The target is an XRE family transcriptional regulator from Enterobacterales.

Target sequence: MTGYELRLWRKGMNWSSDRAAEELGVSLRTWKVYEKSEKVSRVVELATVTLSIAAAVPSFGHRKTTKEKIITMIQTLTGAAGLIGRR

Starting nanobody, numbered sequentially along the chain: DVQLVESGGGLVQAGGSLRLSCAASGFSDGFPAMYWGRQAPGKGREWVSGINVDSGNTAYASSVKGRFTISRDNAKNTLYLQMNNLKPEDTALYYCARGPTFYPVPAYWGQGTQVTVSS

Every structure and outcome here is a computed prediction, and no binding has been measured.

## Step 1: G30→L

Binder G30, in CDR1, only grazes target M73. The binder with G30→L should bind the target far more avidly than the starting design, and it becomes the baseline.

The leucine nestles among target S59, F60, T65, K69, I70 and M73. Elsewhere, binder D29 gains a hydrogen bond to target H62, while binder F31 and S55 reach target K69 and N14, respectively. Leucine probably fills a largely nonpolar pocket and steadies the surrounding loop.

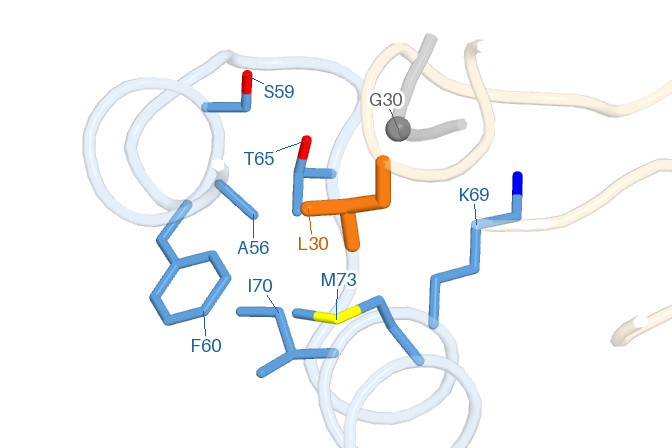
G30→L near target F60, I70 and M73, with the old residue in gray, the new one in orange and target residues in blue. Dashes in these pictures mark polar contacts in a single prediction; the discussion ignores those that don't recur across predictions.

## Step 2: P100→I

Binder P100, in CDR3, rests against M73, T76 and L77 on a target helix. With P100→I, the binder is predicted to end up binding far worse, so proline stays.

The variant cannot be placed reliably on the target. Isoleucine is also nonpolar, which suggests that proline's compact ring or backbone constraint is what matters.

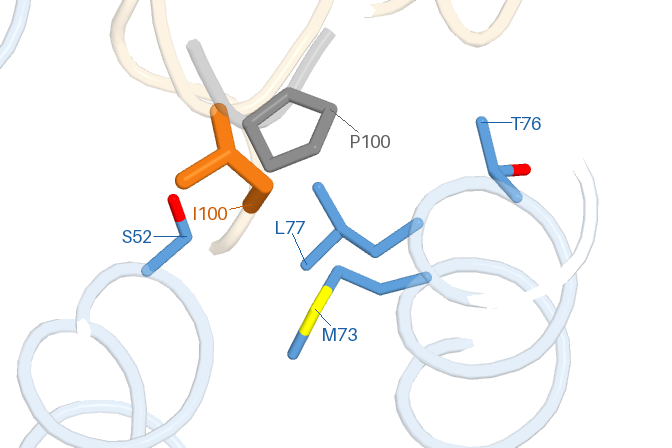
P100→I with target S52, M73, T76 and L77.

## Step 3: S55→Q

Binder S55, in CDR2, lies against the target loop residue N14. Here S55→Q raises predicted binding, and the mutation joins the baseline.

Glutamine forms a hydrogen bond to target N14. Its extra length probably brings its amide within reach of this polar partner.

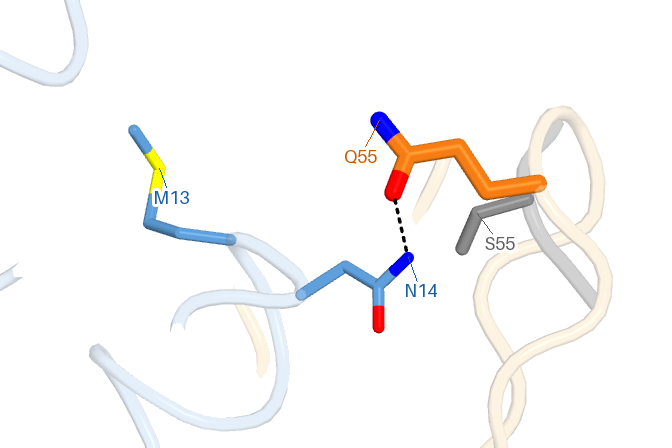
S55→Q beside target M13 and N14.

## Step 4: L30→E

Binder L30 occupies the pocket formed by target S59, F60, T65, K69, I70 and M73. When you put L30→E into the binder, predicted affinity falls sharply. Leucine is kept.

Glutamate touches only target K69 and M73. Binder G26 loses its backbone hydrogen bond to target K69, and binder D29 and F31 let go of target H62 and K69, respectively. Burying a carboxylate here is probably too costly, even beside a lysine.

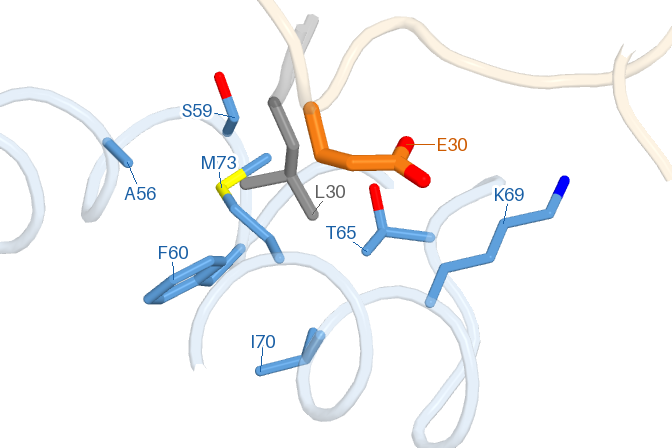
L30→E among target F60, K69, I70 and M73.

## Step 5: F31→R

Binder F31, in CDR1, leans on target K69, T72 and M73. The binder with F31→R should bind far less avidly than the baseline, which stands.

No dependable arrangement of the complex emerges. A plausible cause is that a flat, nonpolar ring gives way to a flexible positive side chain near the like charge of target K69.

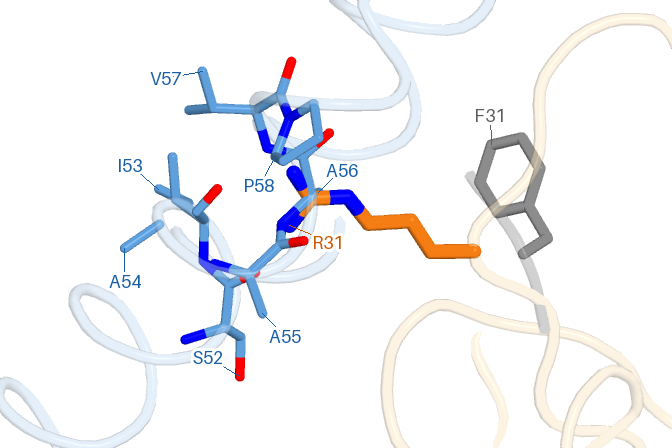
F31→R overlaid on the baseline pose, with the target stretch from S52 to P58.

## Step 6: L30→G

This mutation returns binder L30, seated against target F60, I70 and their neighbors, to the starting glycine. As for the outcome, the binder is expected to end up binding far worse, and leucine remains.

Glycine merely brushes target S59 and M73, and the same supporting contacts from binder G26, D29 and F31 disappear. Binder Q55 apparently cannot make up for an empty pocket.

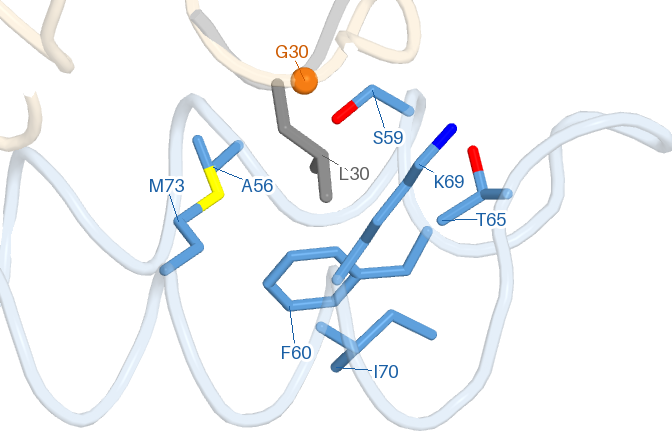
L30→G with target S59, F60, I70 and M73.

## Step 7: G26→Q

Binder G26, in CDR1, makes a backbone hydrogen bond to target K69. Here G26→Q keeps modelled binding about steady, and the mutation is not carried forward.

Glutamine has only a glancing contact with target K69. The hydrogen bond goes at little apparent cost, so its loss is unlikely to explain the drops at binder position 30.

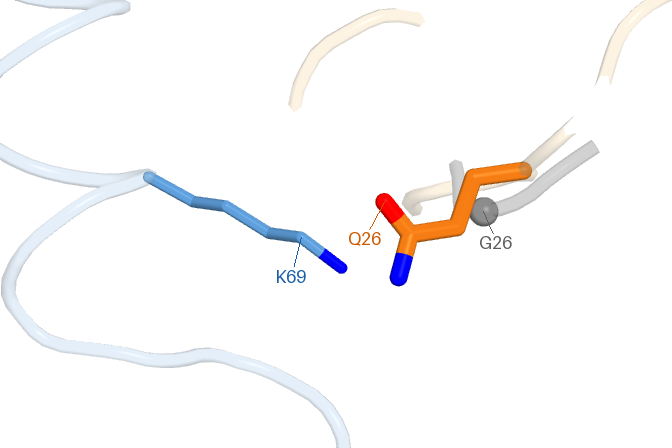
G26→Q next to target K69.

## Step 8: L30→F

An aromatic ring replaces binder L30, which contacts target S59, F60, T65, K69, I70 and M73. When L30→F goes into the binder, computed affinity falls, leaving the baseline unchanged.

Phenylalanine keeps most of these partners but misses target I70, and binder G26 and F31 lose their contacts with target K69. The ring is suitably nonpolar, but its rigid, flat shape probably fits less well than leucine's branched tip.

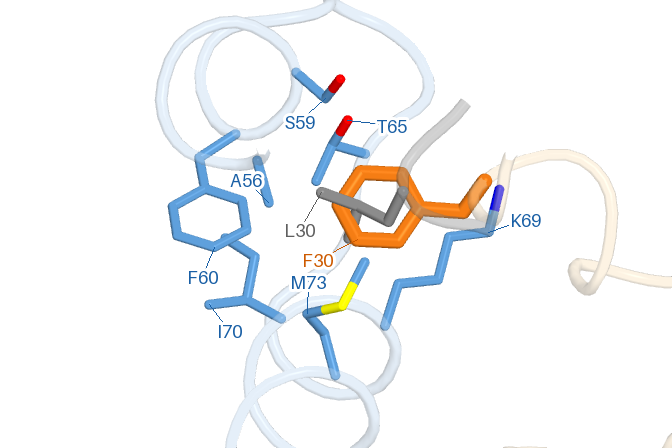
L30→F among target F60, T65, I70 and M73.

## Step 9: N57→G

Binder N57, in CDR2, hydrogen-bonds to the backbone of target K11 and touches target N14. The binder with N57→G should bind about as avidly as the baseline, so asparagine stays.

Glycine scarcely reaches target N14, but binder N52 now contacts it. Binder T101 gains contact with target G12 and a hydrogen bond to the target W9 backbone, while binder L30 and P100 lose target S59 and T76, respectively. These shifts may roughly cancel.

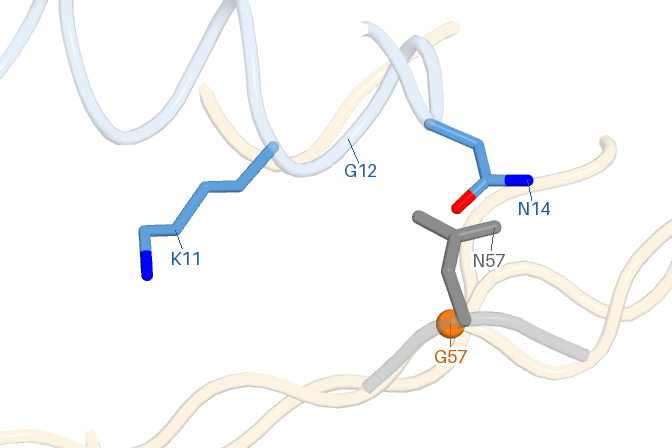
N57→G with target K11, G12 and N14.

## Step 10: S28→R

Binder S28, in CDR1, skims target K64, T65 and K69. With S28→R, the binder ends up binding worse in the prediction, and serine is retained.

Arginine finds no lasting partner. Binder G26 and F31 lose their hold on target K69, and binder D29 its bond to target H62. Repulsion from the target's lysines may be displacing CDR1.

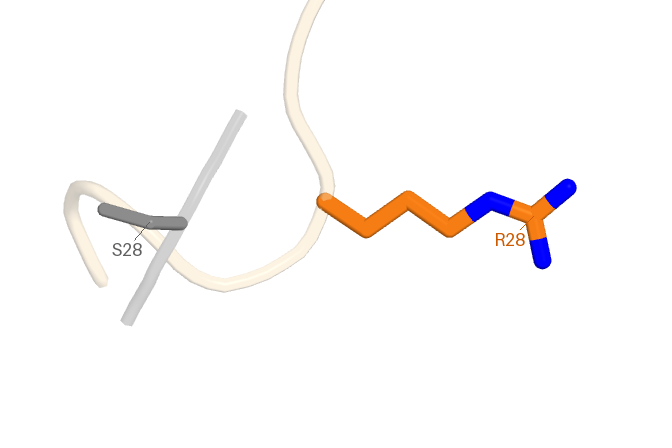
S28→R with the baseline binder overlaid on the new pose and no target residue near enough to draw.

## Step 11: L30→Y

Binder L30, in the pocket lined by target F60, I70 and M73, changes to tyrosine. Here L30→Y greatly lowers predicted binding and is set aside.

Tyrosine contacts only target K69 and M73, and the supporting contacts from binder G26, D29 and F31 are lost again. Since phenylalanine costs less, the added hydroxyl probably makes the side chain too long or too polar for the pocket.

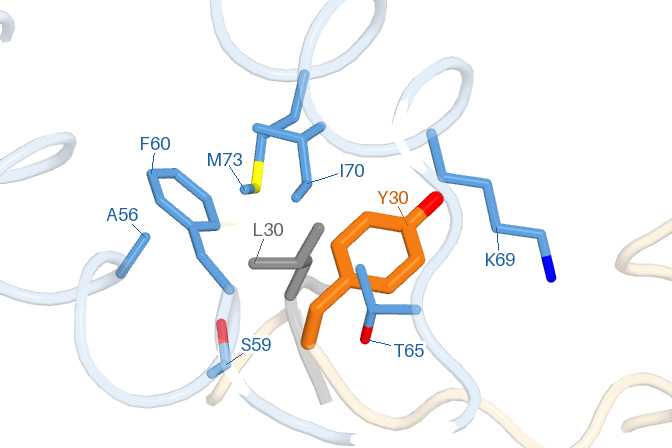
L30→Y near target F60, K69, I70 and M73.

## Step 12: Y103→V

Binder Y103, in CDR3, lies against target M1, E5 and A80. When you put Y103→V into the binder, predicted affinity rises, and this variant becomes the baseline.

Valine trades those partners for target W9. A small, branched, nonpolar side chain may sit more snugly against the tryptophan than a bulky tyrosine can.

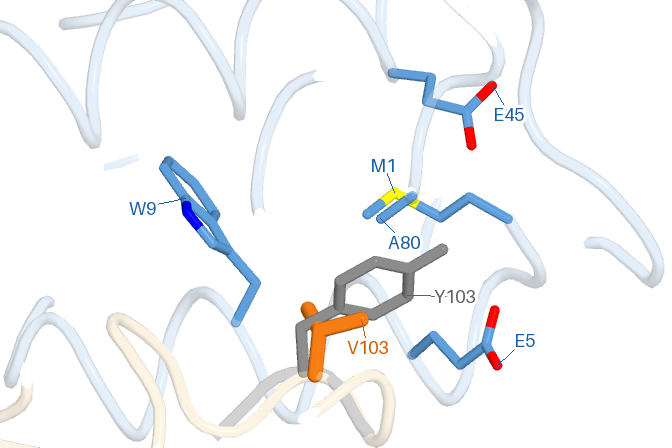
Y103→V with target M1, E5, W9 and A80.

## Step 13: L30→Y alongside V103

In the updated baseline, binder L30 still meets target S59, F60, T65, K69, I70 and M73. The binder with L30→Y should bind far less avidly than this baseline, so leucine stays.

Tyrosine now touches target T65 and K69 and hydrogen-bonds to the T65 backbone. Binder D29 and F31 lose target H62 and K69, respectively, and contact with target E5 passes from binder P104 to V103. The new hydrogen bond seems a poor substitute for filling the pocket.

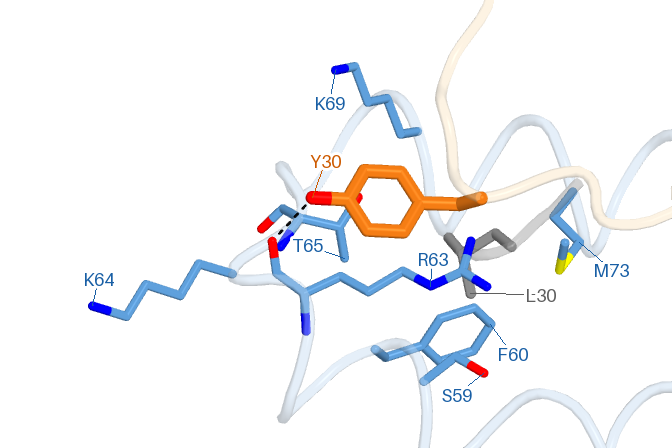
L30→Y beside target F60, T65, K69 and M73.

## Step 14: N57→D

Binder N57, bonded to the target K11 backbone and touching target N14, becomes its acidic counterpart. With N57→D, the binder is predicted to end up binding far worse. The baseline stands.

The binder's placement is too uncertain to assign contacts. Because glycine is tolerated here, a missing hydrogen bond is unlikely to be the whole cause. The negative charge may instead be repelled by the target's backbone carbonyls.

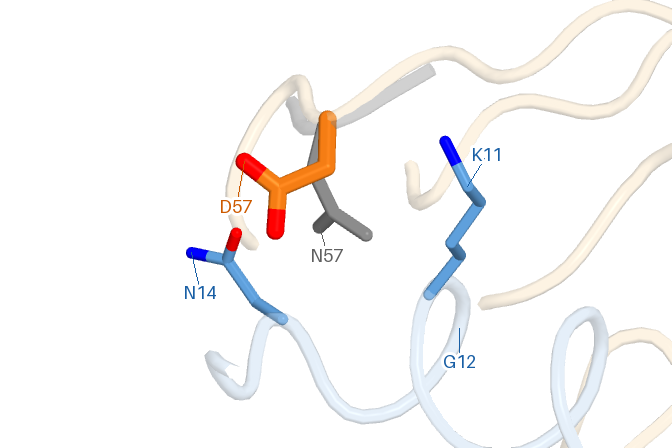
N57→D overlaid on the baseline pose, with target K11, G12 and N14.

## Step 15: F31→P

The ring of binder F31 covers target K69, T72 and M73. Here F31→P lowers computed binding steeply, and phenylalanine is kept.

As with arginine, the prediction settles on no reliable complex. Both mutations remove the aromatic surface, the simplest shared explanation, and proline may also distort the backbone next to binder L30.

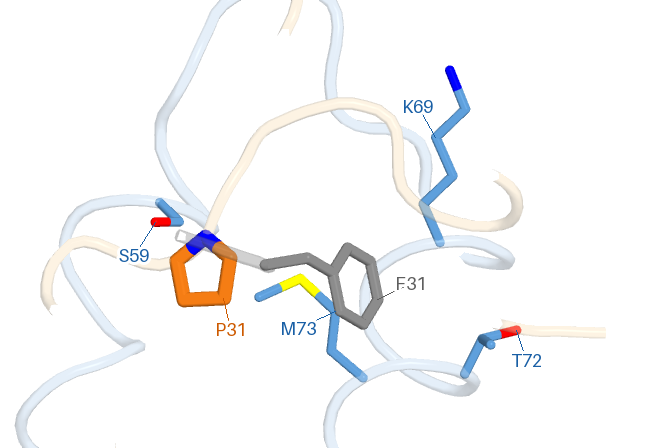
F31→P with target S59, K69, T72 and M73.

## Step 16: P100→F

Binder P100 sits on target M73, T76 and L77. When P100→F goes into the binder, modelled affinity falls a long way, so proline remains.

Phenylalanine contacts a different patch, target S52, A55 and A56. Binder F31 loses target K69, and binder A107 loses target T76. Together with the isoleucine result, this suggests that larger side chains cannot reproduce proline's fit or the loop shape it sets.

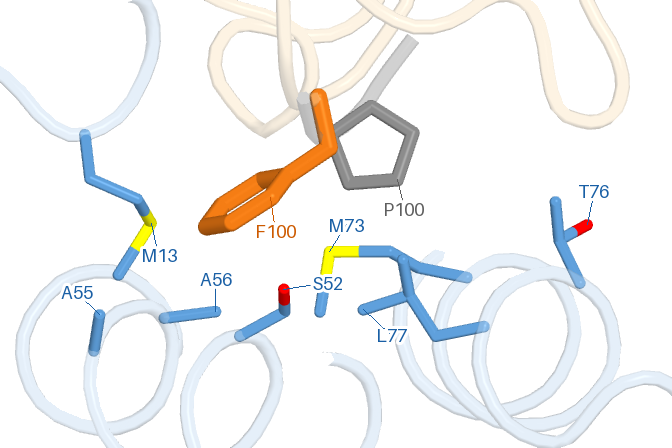
P100→F among target S52, A55, A56, M73, T76 and L77.

## Step 17: V105→L

Binder V105, in CDR3, touches target A80. As for V105→L, the binder is expected to end up binding about as well as before, and the baseline keeps valine.

Leucine contacts the same alanine and gains no other partner. The position probably lies at the rim, where extra bulk buries little more surface.

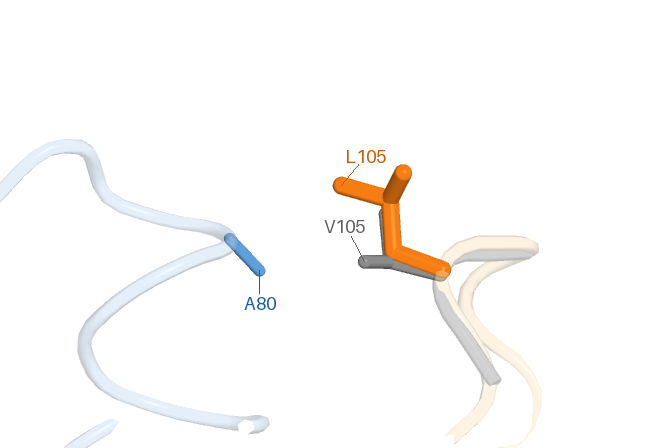
V105→L next to target A80.

## Step 18: N57→T

Threonine replaces binder N57, which bonds to the target K11 backbone and rests on target N14. The binder with N57→T should bind less avidly than the baseline, and the mutation is dropped.

Threonine touches and hydrogen-bonds to target N14, and binder Q55 also closes against that residue, but the bond to target K11 is gone. Glycine lacks that bond too, so the contacts do not explain the decline. Threonine's branching may suit the local backbone poorly.

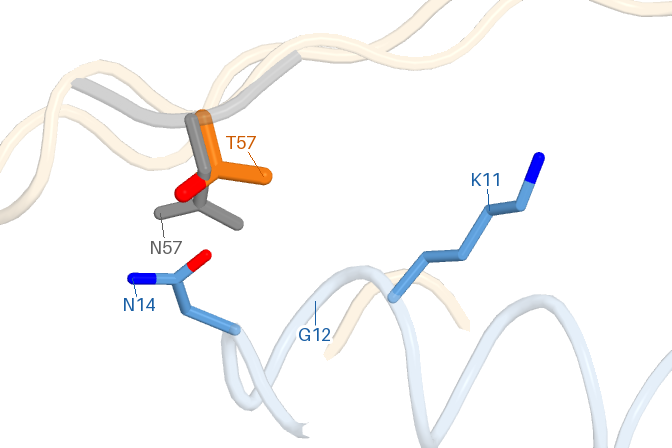
N57→T beside target K11, G12 and N14.

## Step 19: T101→G

Binder T101, in CDR3, presses against target W9. With T101→G, the binder ends up binding far worse in the prediction, and threonine stays.

Glycine makes no persistent target contact. Binder V103 gains target E5 and L8, and binder Q55 moves against target N14, while binder P104 and V105 lose target E5 and A80, respectively. Removing the side chain probably both uncovers the tryptophan and loosens CDR3.

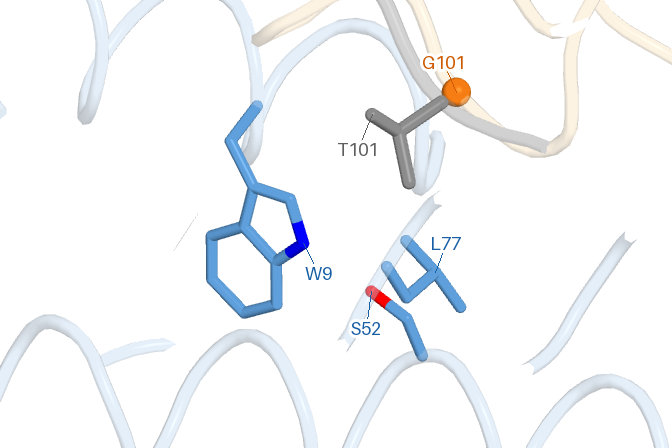
T101→G with target W9, S52 and L77.

## Final design

The best design carries G30→L, S55→Q and Y103→V, and is predicted to bind far better than the start, with a confidently modelled interface.

Final sequence: DVQLVESGGGLVQAGGSLRLSCAASGFSDLFPAMYWGRQAPGKGREWVSGINVDQGNTAYASSVKGRFTISRDNAKNTLYLQMNNLKPEDTALYYCARGPTFVPVPAYWGQGTQVTVSS

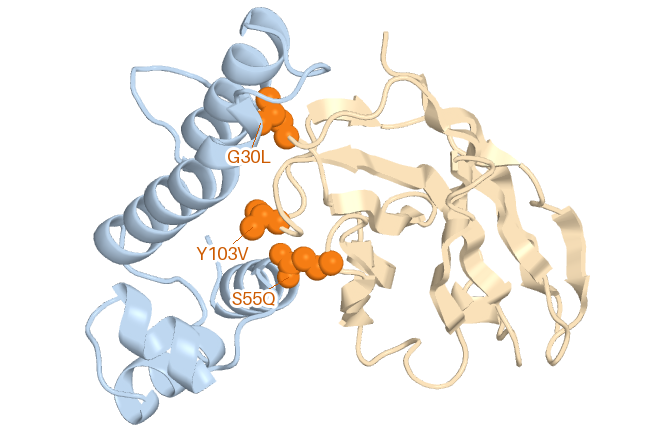
The final complex, with the target in pale blue, the binder in pale orange and the side chains that differ from the start as orange spheres.

## What the target wants

The predictions favor a nonpolar anchor in CDR1. Leucine is the best residue tried at binder position 30, filling the pocket around target F60, I70 and M73. Phenylalanine is worse, and glycine, glutamate and tyrosine are far worse. Next door, aromatic F31 is strongly preferred to arginine or proline, and serine is preferred to arginine at binder position 28, near the target's lysines.

In CDR3, they favor compact side chains: binder P100 against target M73, T76 and L77, and binder T101 and V103 against target W9. Avoid added bulk at binder position 100 and glycine at 101.

In CDR2, they favor uncharged partners for the target stretch from K11 to N14, notably binder Q55 hydrogen-bonded to target N14. Binder position 57 accepts asparagine or glycine, but threonine and especially aspartate are disfavored. The mutations tried at binder positions 26 and 105 make little predicted difference.